Heavy- and light-chain edits to an antibody Fv against RaiA

Target, ribosome-associated translation inhibitor RaiA from a Lentisphaerota bacterium: MPIDVTVRHAVVSSALQKYVRTAAAEMLEEFPSAIHIHVVLDVAEHGRKKSAEVIVRVKRHGTKEATATADNWRLAVDEAFDRLERQLRKLQEREEVRRR

Starting Fv, heavy chain then light chain, each numbered sequentially from its own first residue: VH: QVQLPESGPRLVKPSETLSLTCSVSGESINRQTYIWTWIRQHPGKGLEWIGNIYVGGLTYYSPSLKTRLTISIDTSKNQFYLRLNSATAADTAVYYCARITERYRPYSGLLYAMDVWGQGTTVTVSS VL: DIVMTQSPLSLPVTPGEPASISCRSSQSLLADIGTTFLDWYLQKPGQSPQLLIYLVSNRLSGVPDRFSGSGSGTYFTLKISRVEAEDVGVYYCMQSIEDSDTFGQGTKVEIK

Predicted structure:
């Protein structure tokens, strides 16, 4: 399974799980060197904050990861994926220049 | 263009397994952003969702069918399958396969839509 | 299961006139991610269903602008501003907010 979602210390809606899996699926399609994504959804500050950690395994570059914490799940997920996407774009651009 | 022909026996005897194949042509089934789905339509009636499968094997089934239902996928053959055990006359219907496209819209939400449908295949469950 | 109820079930129309179809859900279709999971499908006579409008109000590419969708929560409407002969068929709303999808019963639109 190229996408794993782990939920810790919380119960999340079906819609949120679909949201997270779809974000991961699009990242895999946009970055062909990404071969596995693990998303960890957790809470902090006695449930007041939501945390999303996105961990991607990249061919020949090991693991890249990003974490975000926000007042709600969607914001935490969006920010974590945005941070990771920026990392993967920089890596992809360096690989293209190096090969050309 | 993407096409989703359904195939399988047109006549199934009661108590036997109803088995159908959806063959995906024009693109690879092995896409993480697609969900593959089965829907049926009883004679003179509306649409009834049967179940979904992701390319990784994760399935969601209609509660009314779930105890008899298996949906599976074979990426090497570019196909996904429906098996409905212990068929009865109530399973007589036109069966459709379809593709669901999901899109992540950060800060906006999630796209989810059945955007490509097969032509349908009629299955009759009768003695 | 979420019950989807359409009204009317049969809608005879005169070409050139407007048509309106309603869809009610037994629960809100607004998810905690801010998405409202309501789509509209058209099944023309003798054909497979086809997607018309997704997520309440978004027309699929190629769908004429005489079709519009609106609504929120538990009540949704599909409108055809000026019905044409090719618009006949059965219209279905569908919800996909949770792990099960459900269709409405369908509204048969036909020329009177």
């Amino acid at each position: 399974m190229p996408i794993d979602v782990t939920v810790r210390h919380a119960v999340v809606s079906s819609a949120l799980q679909k949201y997270v899996r779809t974000a991961a699926a699009e990242m895999l399609e946009e970055f062909p060197s990404a071969i596995h994504i693990h998303v960890v959804l957790d809470v902090a500050e006695h449930g007041r904050k939501k945390s999303a950690e996105v961990i991607v395994r990249v061919k020949r570059h090991g693991t890249k990861e990003a974490t975000a914490t926000a007042d709600n799940w969607r914001l935490a997920v969006d920010e974590a994926f945005d941070r990771l996407e920026r990392q993967l774009r920089k890596l992809q651009e360096r690989e293209e220049v190096r090969r050309r | 263009q993407v096409q989703l022909p359904e195939s399988g026996p047109r006549l199934v005897k009661p108590s036997e397994t109803l088995s159908l194949t959806c063959s995906v042509s024009g693109e690879s089934i092995n896409r993480q952003t697609y969900i593959w789905t089965w829907i049926r339509q009883h004679p003179g009636k509306g649409l009834e969702w049967i179940g979904n499968i992701y390319v990784g094997g994760l399935t969601y089934y209609s509660p009314s069918l779930k105890t008899r239902l298996t949906i599976s996928i074979d990426t090497s053959k570019n196909q996904f399958y429906l098996r409905l055990n212990s068929a009865t006359a109530a399973d007589t219907a036109v069966y459709y396969c379809a593709r669901i496209t999901e899109r992540y819209r950060p800060y906006s939400g999630l796209l989810y839509a059945m955007d490509v449908w097969g032509q349908g295949t009629t299955v009759t469950v009768s003695s | 299961d979420i019950v989807m109820t359409q009204s009317p079930l049969s809608l005879p129309v005169t070409p050139g006139e407007p048509a309106s179809i309603s869809c009610r859900s037994s629960q809100s279709l607004l998810a905690d991610i801010g998405t409202t999971f309501l789509d509209w499908y058209l099944q023309k006579p003798g054909q497979s269903p086809q997607l018309l409008i997704y997520l309440v109000s978004n027309r699929l590419s190629g769908v004429p602008d005489r079709f519009s969708g609106s609504g929120s929560g538990t009540y949704f409407t599909l409108k055809i501003s000026r019905v044409e002969a090719e618009d006949v068929g059965v219209y279905y709303c569908m919800q996909s907010i949770e792990d099960s999808d459900t269709f409405g019963q369908g509204t048969k639109v036909e020329i009177k």

Every structure and every statement about binding here is computed from a model, not measured at the bench.

1. Round 1 applies the edit A31G to the light chain of the starting design, which serves as the first template. The edited design scores far below it, so the template stays unchanged. Light A31 sits in CDR-L1, where its small methyl side chain makes only marginal contact with the target's A15. With glycine there, even that touch is gone. So small a contact does not account for so large a drop. Glycine generally makes a loop more flexible, which may contribute, but the contacts alone cannot confirm it.

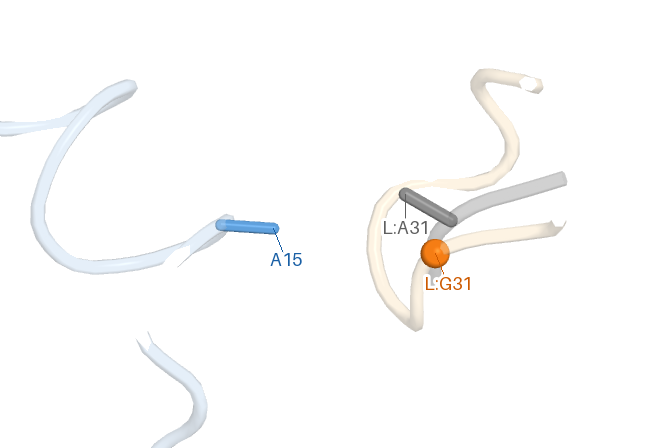
Close-up of light A31G, with the old side chain in gray, the new one in orange and the target's A15 in blue. In every panel, a dashed line is a polar contact in that particular model; a bond that most other predictions lack is treated as absent in the text.

2. Round 2 makes the edit Q32Y in the heavy chain. It outperforms the template in silico and becomes the new template. Heavy Q32, in CDR-H1, packs against the target's helix residue A25, while its backbone hydrogen-bonds to the target's E29. Heavy Y32 keeps both interactions and also packs against the target's P2 and L28. The likely reason is that a large aromatic ring covers this mostly nonpolar patch better than a polar glutamine side chain does.

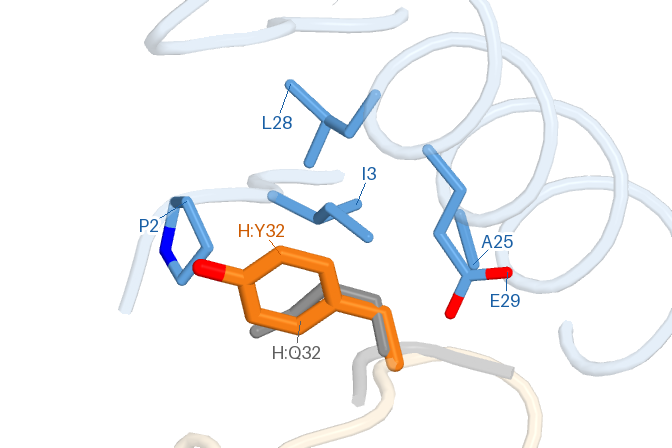
Close-up of heavy Q32Y with the target's P2, I3, A25, L28 and E29.

3. The edit in round 3 is Y54E, in CDR-H2 of the heavy chain. It is predicted to weaken binding, and the template is retained. Heavy Y54 makes only slight contact with the target's K18, and heavy E54 has no lasting contact with the target at all. On charge alone, an acid near a lysine might look attractive, but the model shows no salt bridge forming. The loss of tyrosine's aromatic bulk is a plausible reason for the lower score, though the original contact is too small to settle the matter.

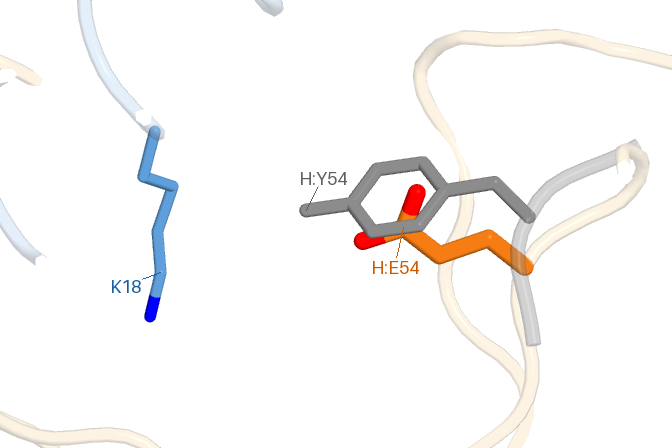
Close-up of heavy Y54E with the target's K18.

4. In round 4 the light chain carries the edit I33Y. Computed binding goes down, and the template stands. Light I33, in CDR-L1, packs against the target's A15, L16 and Y19, and its backbone hydrogen-bonds to the target's R74. Light Y33 keeps the packing, adds contact with R74 and gains a side-chain hydrogen bond to the backbone of A15, but its own backbone bond to R74 disappears. Elsewhere, heavy Y32 gains packing on the target's E29, while three hydrogen bonds are lost: heavy T33 to E29, light D32 to S13, and the backbone of light E98 to K18. The larger, more polar side chain may fit less well here, so that its new contacts come at the expense of its neighbors'.

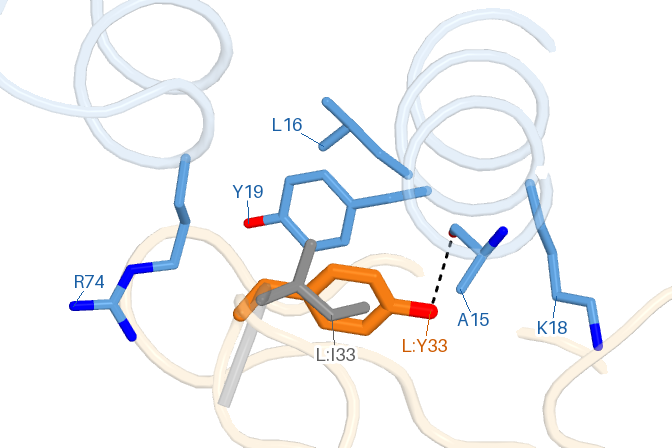
Close-up of light I33Y with the target's A15, L16, K18, Y19 and R74.

5. Round 5 tests Y107D in CDR-H3 of the heavy chain. This edit underperforms the template in silico and is not carried forward. Heavy Y107 packs against the target's L75 and D78, hydrogen-bonds to D78 through its backbone, and makes a further hydrogen bond to the target's E79. Heavy D107 retains none of these contacts. Aspartate is smaller than tyrosine and negatively charged, so repulsion from the acidic D78 and E79 probably helps to explain the loss.

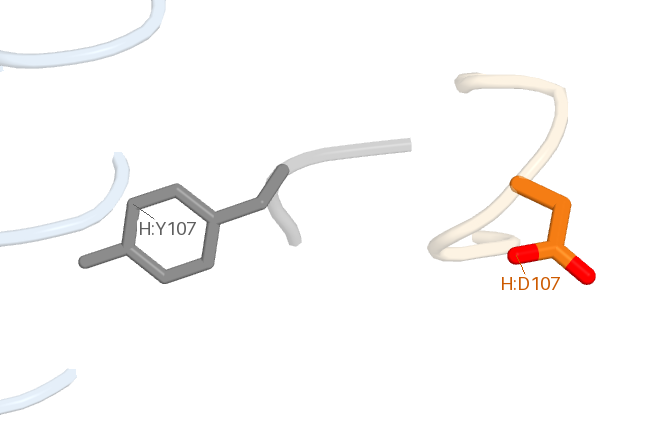
Close-up of heavy Y107D, with the old binder laid onto the new pose and no target residue close enough to be drawn.

6. The heavy chain receives the edit G56F in round 6. The edited design scores above the template and replaces it. Heavy G56, in CDR-H2, has no side chain to offer and only grazes the target's M1. Heavy F56 packs against both M1 and P2, at the start of the target chain, and heavy Y32 now also packs against the target's E29. The gain is consistent with a nonpolar ring covering nonpolar residues that glycine leaves largely exposed.

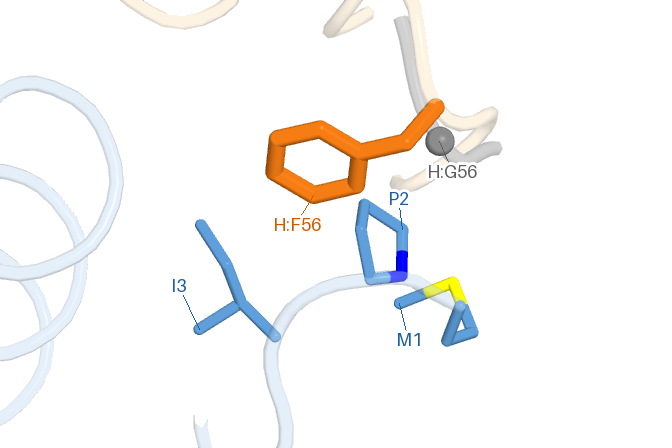
Close-up of heavy G56F with the target's M1, P2 and I3.

7. Round 7 combines two light-chain edits in CDR-L1, D32T/I33W. Together they are predicted to weaken binding by a large margin, and the template is kept. Light D32 hydrogen-bonds to the target's S13, whereas light T32 makes no steady contact. Light W33 still packs against the target's A15, L16 and Y19 and adds R74, but the backbone hydrogen bond that light I33 makes to R74 is missing. Light D99 also loses its hydrogen bond to the target's S14. Two contacts appear in the heavy chain: L58 packs on M1, and the backbone of Y107 bonds to R74. Lost polar contacts may outweigh the added ring, but the pair does not show which edit costs more.

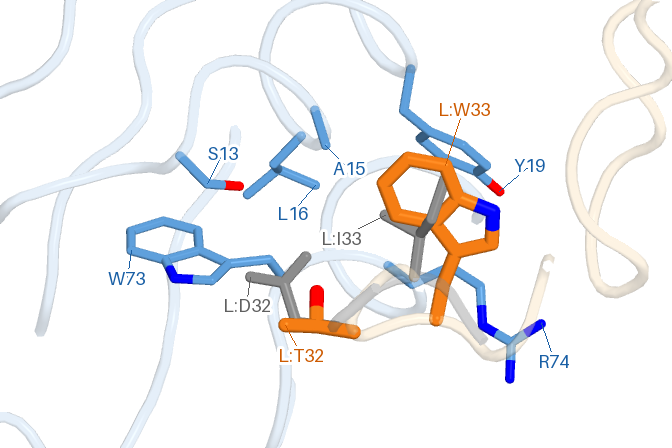
Close-up of light I33W and D32T with the target's S13, A15, L16, Y19, W73 and R74.

8. Round 8 pairs Y104L in the heavy chain with D99N in the light chain. The pair is predicted to strengthen binding, and it becomes the new template. Heavy Y104, in CDR-H3, packs against the target's Y19, T22, A23 and E26, hydrogen-bonds to D78, and bonds to E26 through its backbone. Heavy L104 keeps the backbone bond and the packing on Y19, T22 and A23, but gives up the packing on E26 and the bond to D78. In CDR-L3, light N99 hydrogen-bonds to the target's S14 just as light D99 does. Heavy T33 now packs on E29, and heavy Y54 and F56 pack on R21, while heavy Y107 loses its backbone bond to D78 and heavy L110 its packing on Y19. A compact nonpolar side chain may suit the Y19 and A23 surface, but the improvement belongs to the pair.

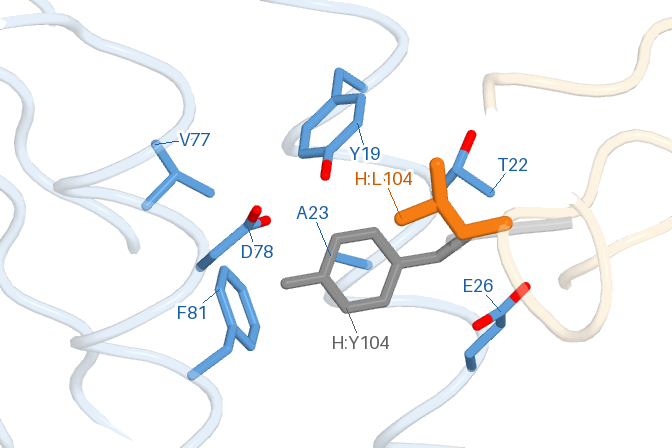
Close-up of heavy Y104L with the target's Y19, T22, A23, E26, V77, D78 and F81.

9. The single edit of round 9 is Y112W, near the end of heavy CDR-H3. It scores below the template, which remains in place. Heavy Y112 has no steady contact with the target, and heavy W112 gains packing against K18. The surrounding contacts shift as well. Heavy R105 picks up packing on the target's Y19 and A23 and a salt bridge with D78, while heavy R103 loses its salt bridge with E26, heavy F56 its packing on R21, and heavy L104 its packing on A23. One plausible reading is that the bulky new ring disturbs the loop, and that the contact with K18 does not make up for it.

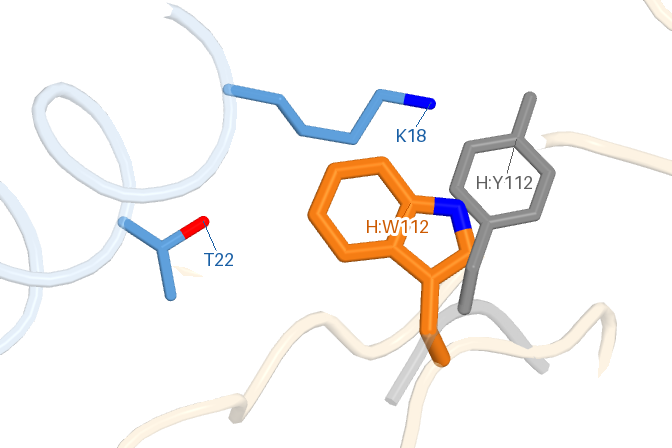
Close-up of heavy Y112W with the target's K18 and T22.

10. Round 10 introduces R103D, also in heavy CDR-H3. The edit is expected to reduce affinity, so the template does not change. Heavy R103 forms salt bridges with the target's E26 and E29 and packs against E26. Heavy D103 instead places a negative charge near E26, where repulsion is the likely problem. Nearby, heavy L104 gains packing on E26, and the backbones of heavy R105 and P106 gain hydrogen bonds to R74. Against that, heavy R105 loses its backbone bond to E26, and heavy Y54 and F56 lose their packing on R21.

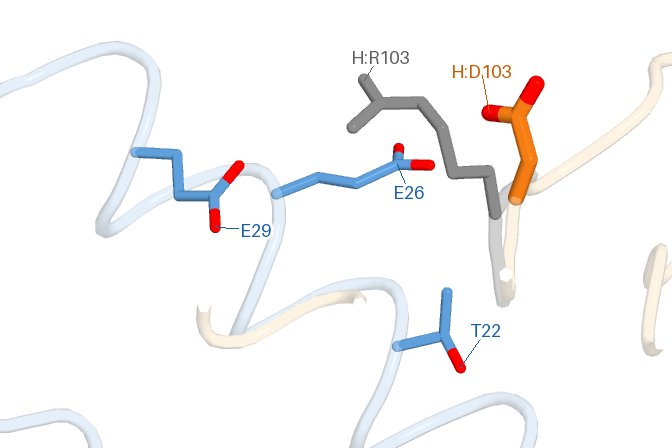
Close-up of heavy R103D with the target's T22, E26 and E29.

11. Two CDR-H3 edits, L104H/Y112W, enter the heavy chain in round 11. Computed binding goes down sharply, and the template is unchanged. On paper, heavy H104 is richer in contacts than heavy L104: it keeps the packing on the target's Y19, T22 and A23 and the backbone bond to E26, then adds packing on E26 and hydrogen bonds to Y19, E26 and D78. Heavy W112 again packs on K18. Heavy R105 gains a salt bridge with D82 and heavy L110 packing on Y19, while heavy Y54 and F56 lose R21 and heavy R103 no longer packs on E26. The listed contacts do not explain so large a drop, nor can it be divided between the two edits.

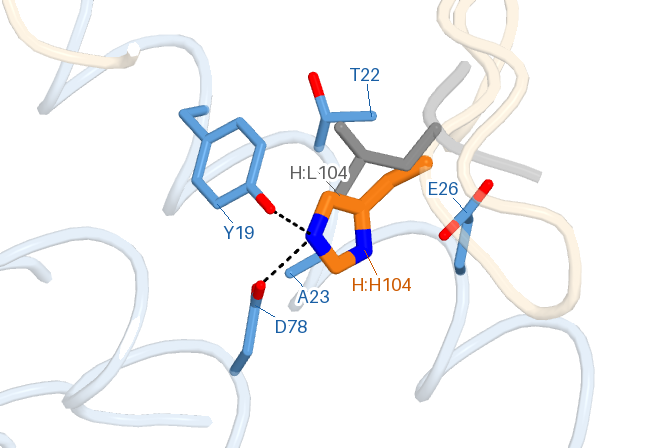
Close-up of heavy L104H with the target's Y19, T22, A23, E26 and D78.

12. Round 12 changes heavy CDR-H1 with T33H. The edited design scores level with the template, which is retained. Heavy T33 packs against the target's A25 and E29 and hydrogen-bonds to E29. Heavy H33 preserves all of this and also packs on T22 and E26. Heavy Y32 gains contact with I3, and heavy E102 and L104 with K18. In exchange, heavy R31 loses its salt bridge with E29, heavy E102 its hydrogen bond to T22, and heavy R103 its packing on E26. The added packing and the lost polar contacts may roughly cancel.

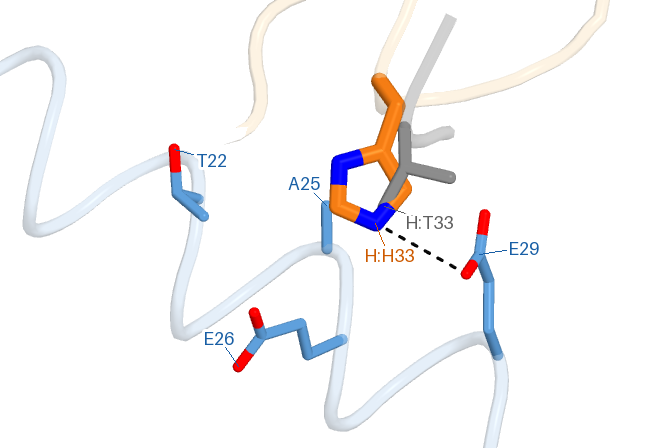
Close-up of heavy T33H with the target's T22, A25, E26 and E29.

13. Round 13 joins L104H in the heavy chain to L60F in the light chain. The pair underperforms the template in silico, and neither edit is kept. Heavy H104 packs on the target's Y19, A23 and E26, with both a side-chain and a backbone hydrogen bond to E26, but it no longer packs on T22. Light position 60, in CDR-L2, has no steady target contact with either leucine or phenylalanine. Heavy L110 gains packing on Y19, and heavy Y54 and F56 lose R21. A polar histidine may suit the nonpolar part of this surface less well than leucine, though the pairing leaves its own share uncertain.

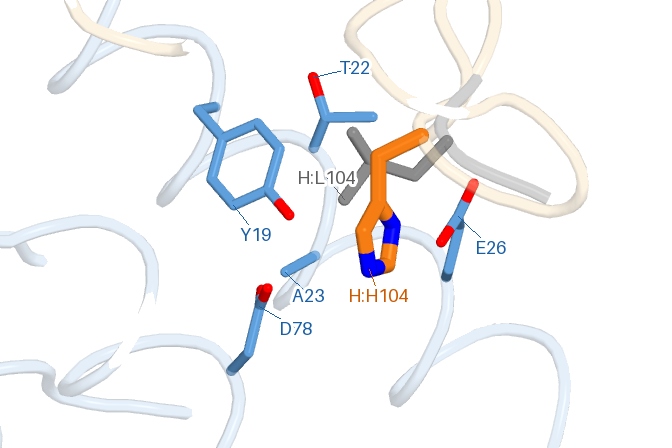
Close-up of heavy L104H with the target's Y19, T22, A23, E26 and D78.

14. The edit in round 14 is Y60S, in heavy CDR-H2. Predicted binding is essentially unchanged, and the template stays. Heavy Y60 only brushes the target's R21, and heavy S60 has no steady contact. Heavy Y54 also loses its packing on R21, and light N99 its hydrogen bond to S14. The near-tie fits a side chain that contributes little at the interface.

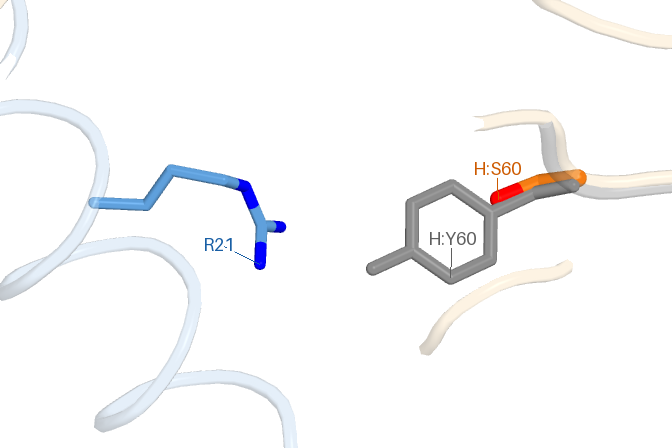
Close-up of heavy Y60S with the target's R21.

15. Round 15 combines G109R in heavy CDR-H3 with I33V in light CDR-L1. The combination scores far below the template, which is kept. Neither heavy G109 nor heavy R109 has a steady contact with the target. Light V33 still packs against the target's A15, L16 and Y19, but lacks the backbone hydrogen bond that light I33 makes to R74. Heavy Y54 also loses R21. Replacing glycine with a long, charged arginine could disturb the loop, but the contacts do not establish this, and the two edits are not separated.

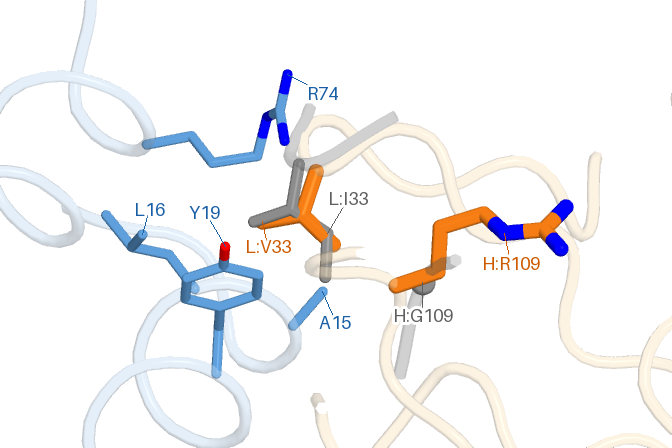
Close-up of light I33V and heavy G109R with the target's A15, L16, Y19 and R74.

16. Round 16 places E102S/Y112W in heavy CDR-H3. The result is about even with the template, so neither edit is adopted. Heavy S102 retains both the hydrogen bond and the packing that heavy E102 has with the target's T22, which suggests that a small polar side chain can do the same job. Heavy W112 packs on K18, as before. Heavy L104 gains packing on E26 and heavy L110 on Y19, while heavy Y54 and F56 lose R21. The contribution of each edit remains unresolved.

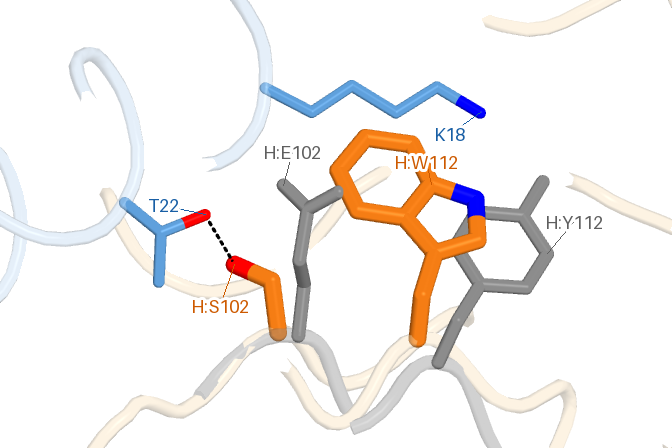
Close-up of heavy E102S and Y112W with the target's K18 and T22.

The best design overall is the template set in round 8. It carries Q32Y, G56F and Y104L in the heavy chain and D99N in the light chain, and it is predicted to bind far better than the starting Fv.

Final Fv, heavy chain then light chain: VH: QVQLPESGPRLVKPSETLSLTCSVSGESINRYTYIWTWIRQHPGKGLEWIGNIYVFGLTYYSPSLKTRLTISIDTSKNQFYLRLNSATAADTAVYYCARITERLRPYSGLLYAMDVWGQGTTVTVSS VL: DIVMTQSPLSLPVTPGEPASISCRSSQSLLADIGTTFLDWYLQKPGQSPQLLIYLVSNRLSGVPDRFSGSGSGTYFTLKISRVEAEDVGVYYCMQSIENSDTFGQGTKVEIK

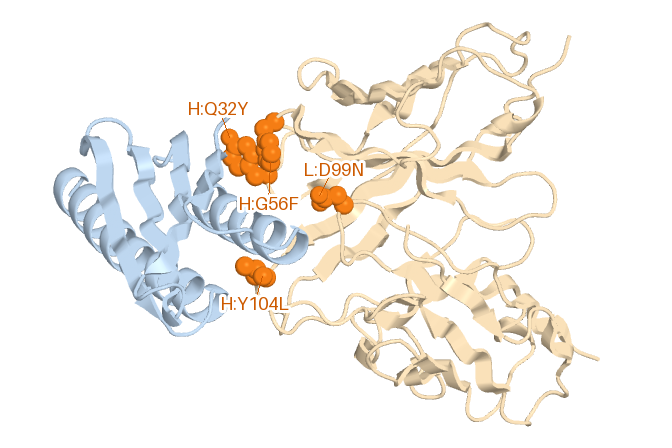
The whole final complex, with the target in pale blue, the binder in pale orange and the side chains that differ from the start as orange spheres.

The predictions favor a binder that pairs nonpolar cover with well-placed charge. Aromatic side chains suit heavy positions 32 and 56, where they pack over the target's M1, P2, A25 and L28. Tyrosine is preferred to glutamate at heavy 54 and to aspartate at heavy 107. At heavy 104, leucine is favored together with light N99; histidine scores lower in both pairs that contain it, so the preference for leucine is likely but not isolated.

Charge matters most clearly at heavy 103, where arginine meets the target's E26 and E29 and aspartate is disfavored. Acidic side chains are best kept away from these residues and from D78 and E79.

In the light chain, isoleucine at position 33 is the safest choice. Tyrosine scores lower on its own, and tryptophan and valine score much lower in combination with other edits. All three lack the backbone bond to R74. Alanine is strongly preferred to glycine at light 31. Aspartate at light 32 is worth keeping for its bond to S13, although its replacement was tested only alongside another edit.

Heavy positions 33 and 60 appear tolerant, since histidine and serine there roughly match the template. Tryptophan at heavy 112 is best avoided: it scores lower alone, despite its contact with K18. More contacts do not guarantee a better predicted binder, so a new side chain should be judged also by what its neighbors lose.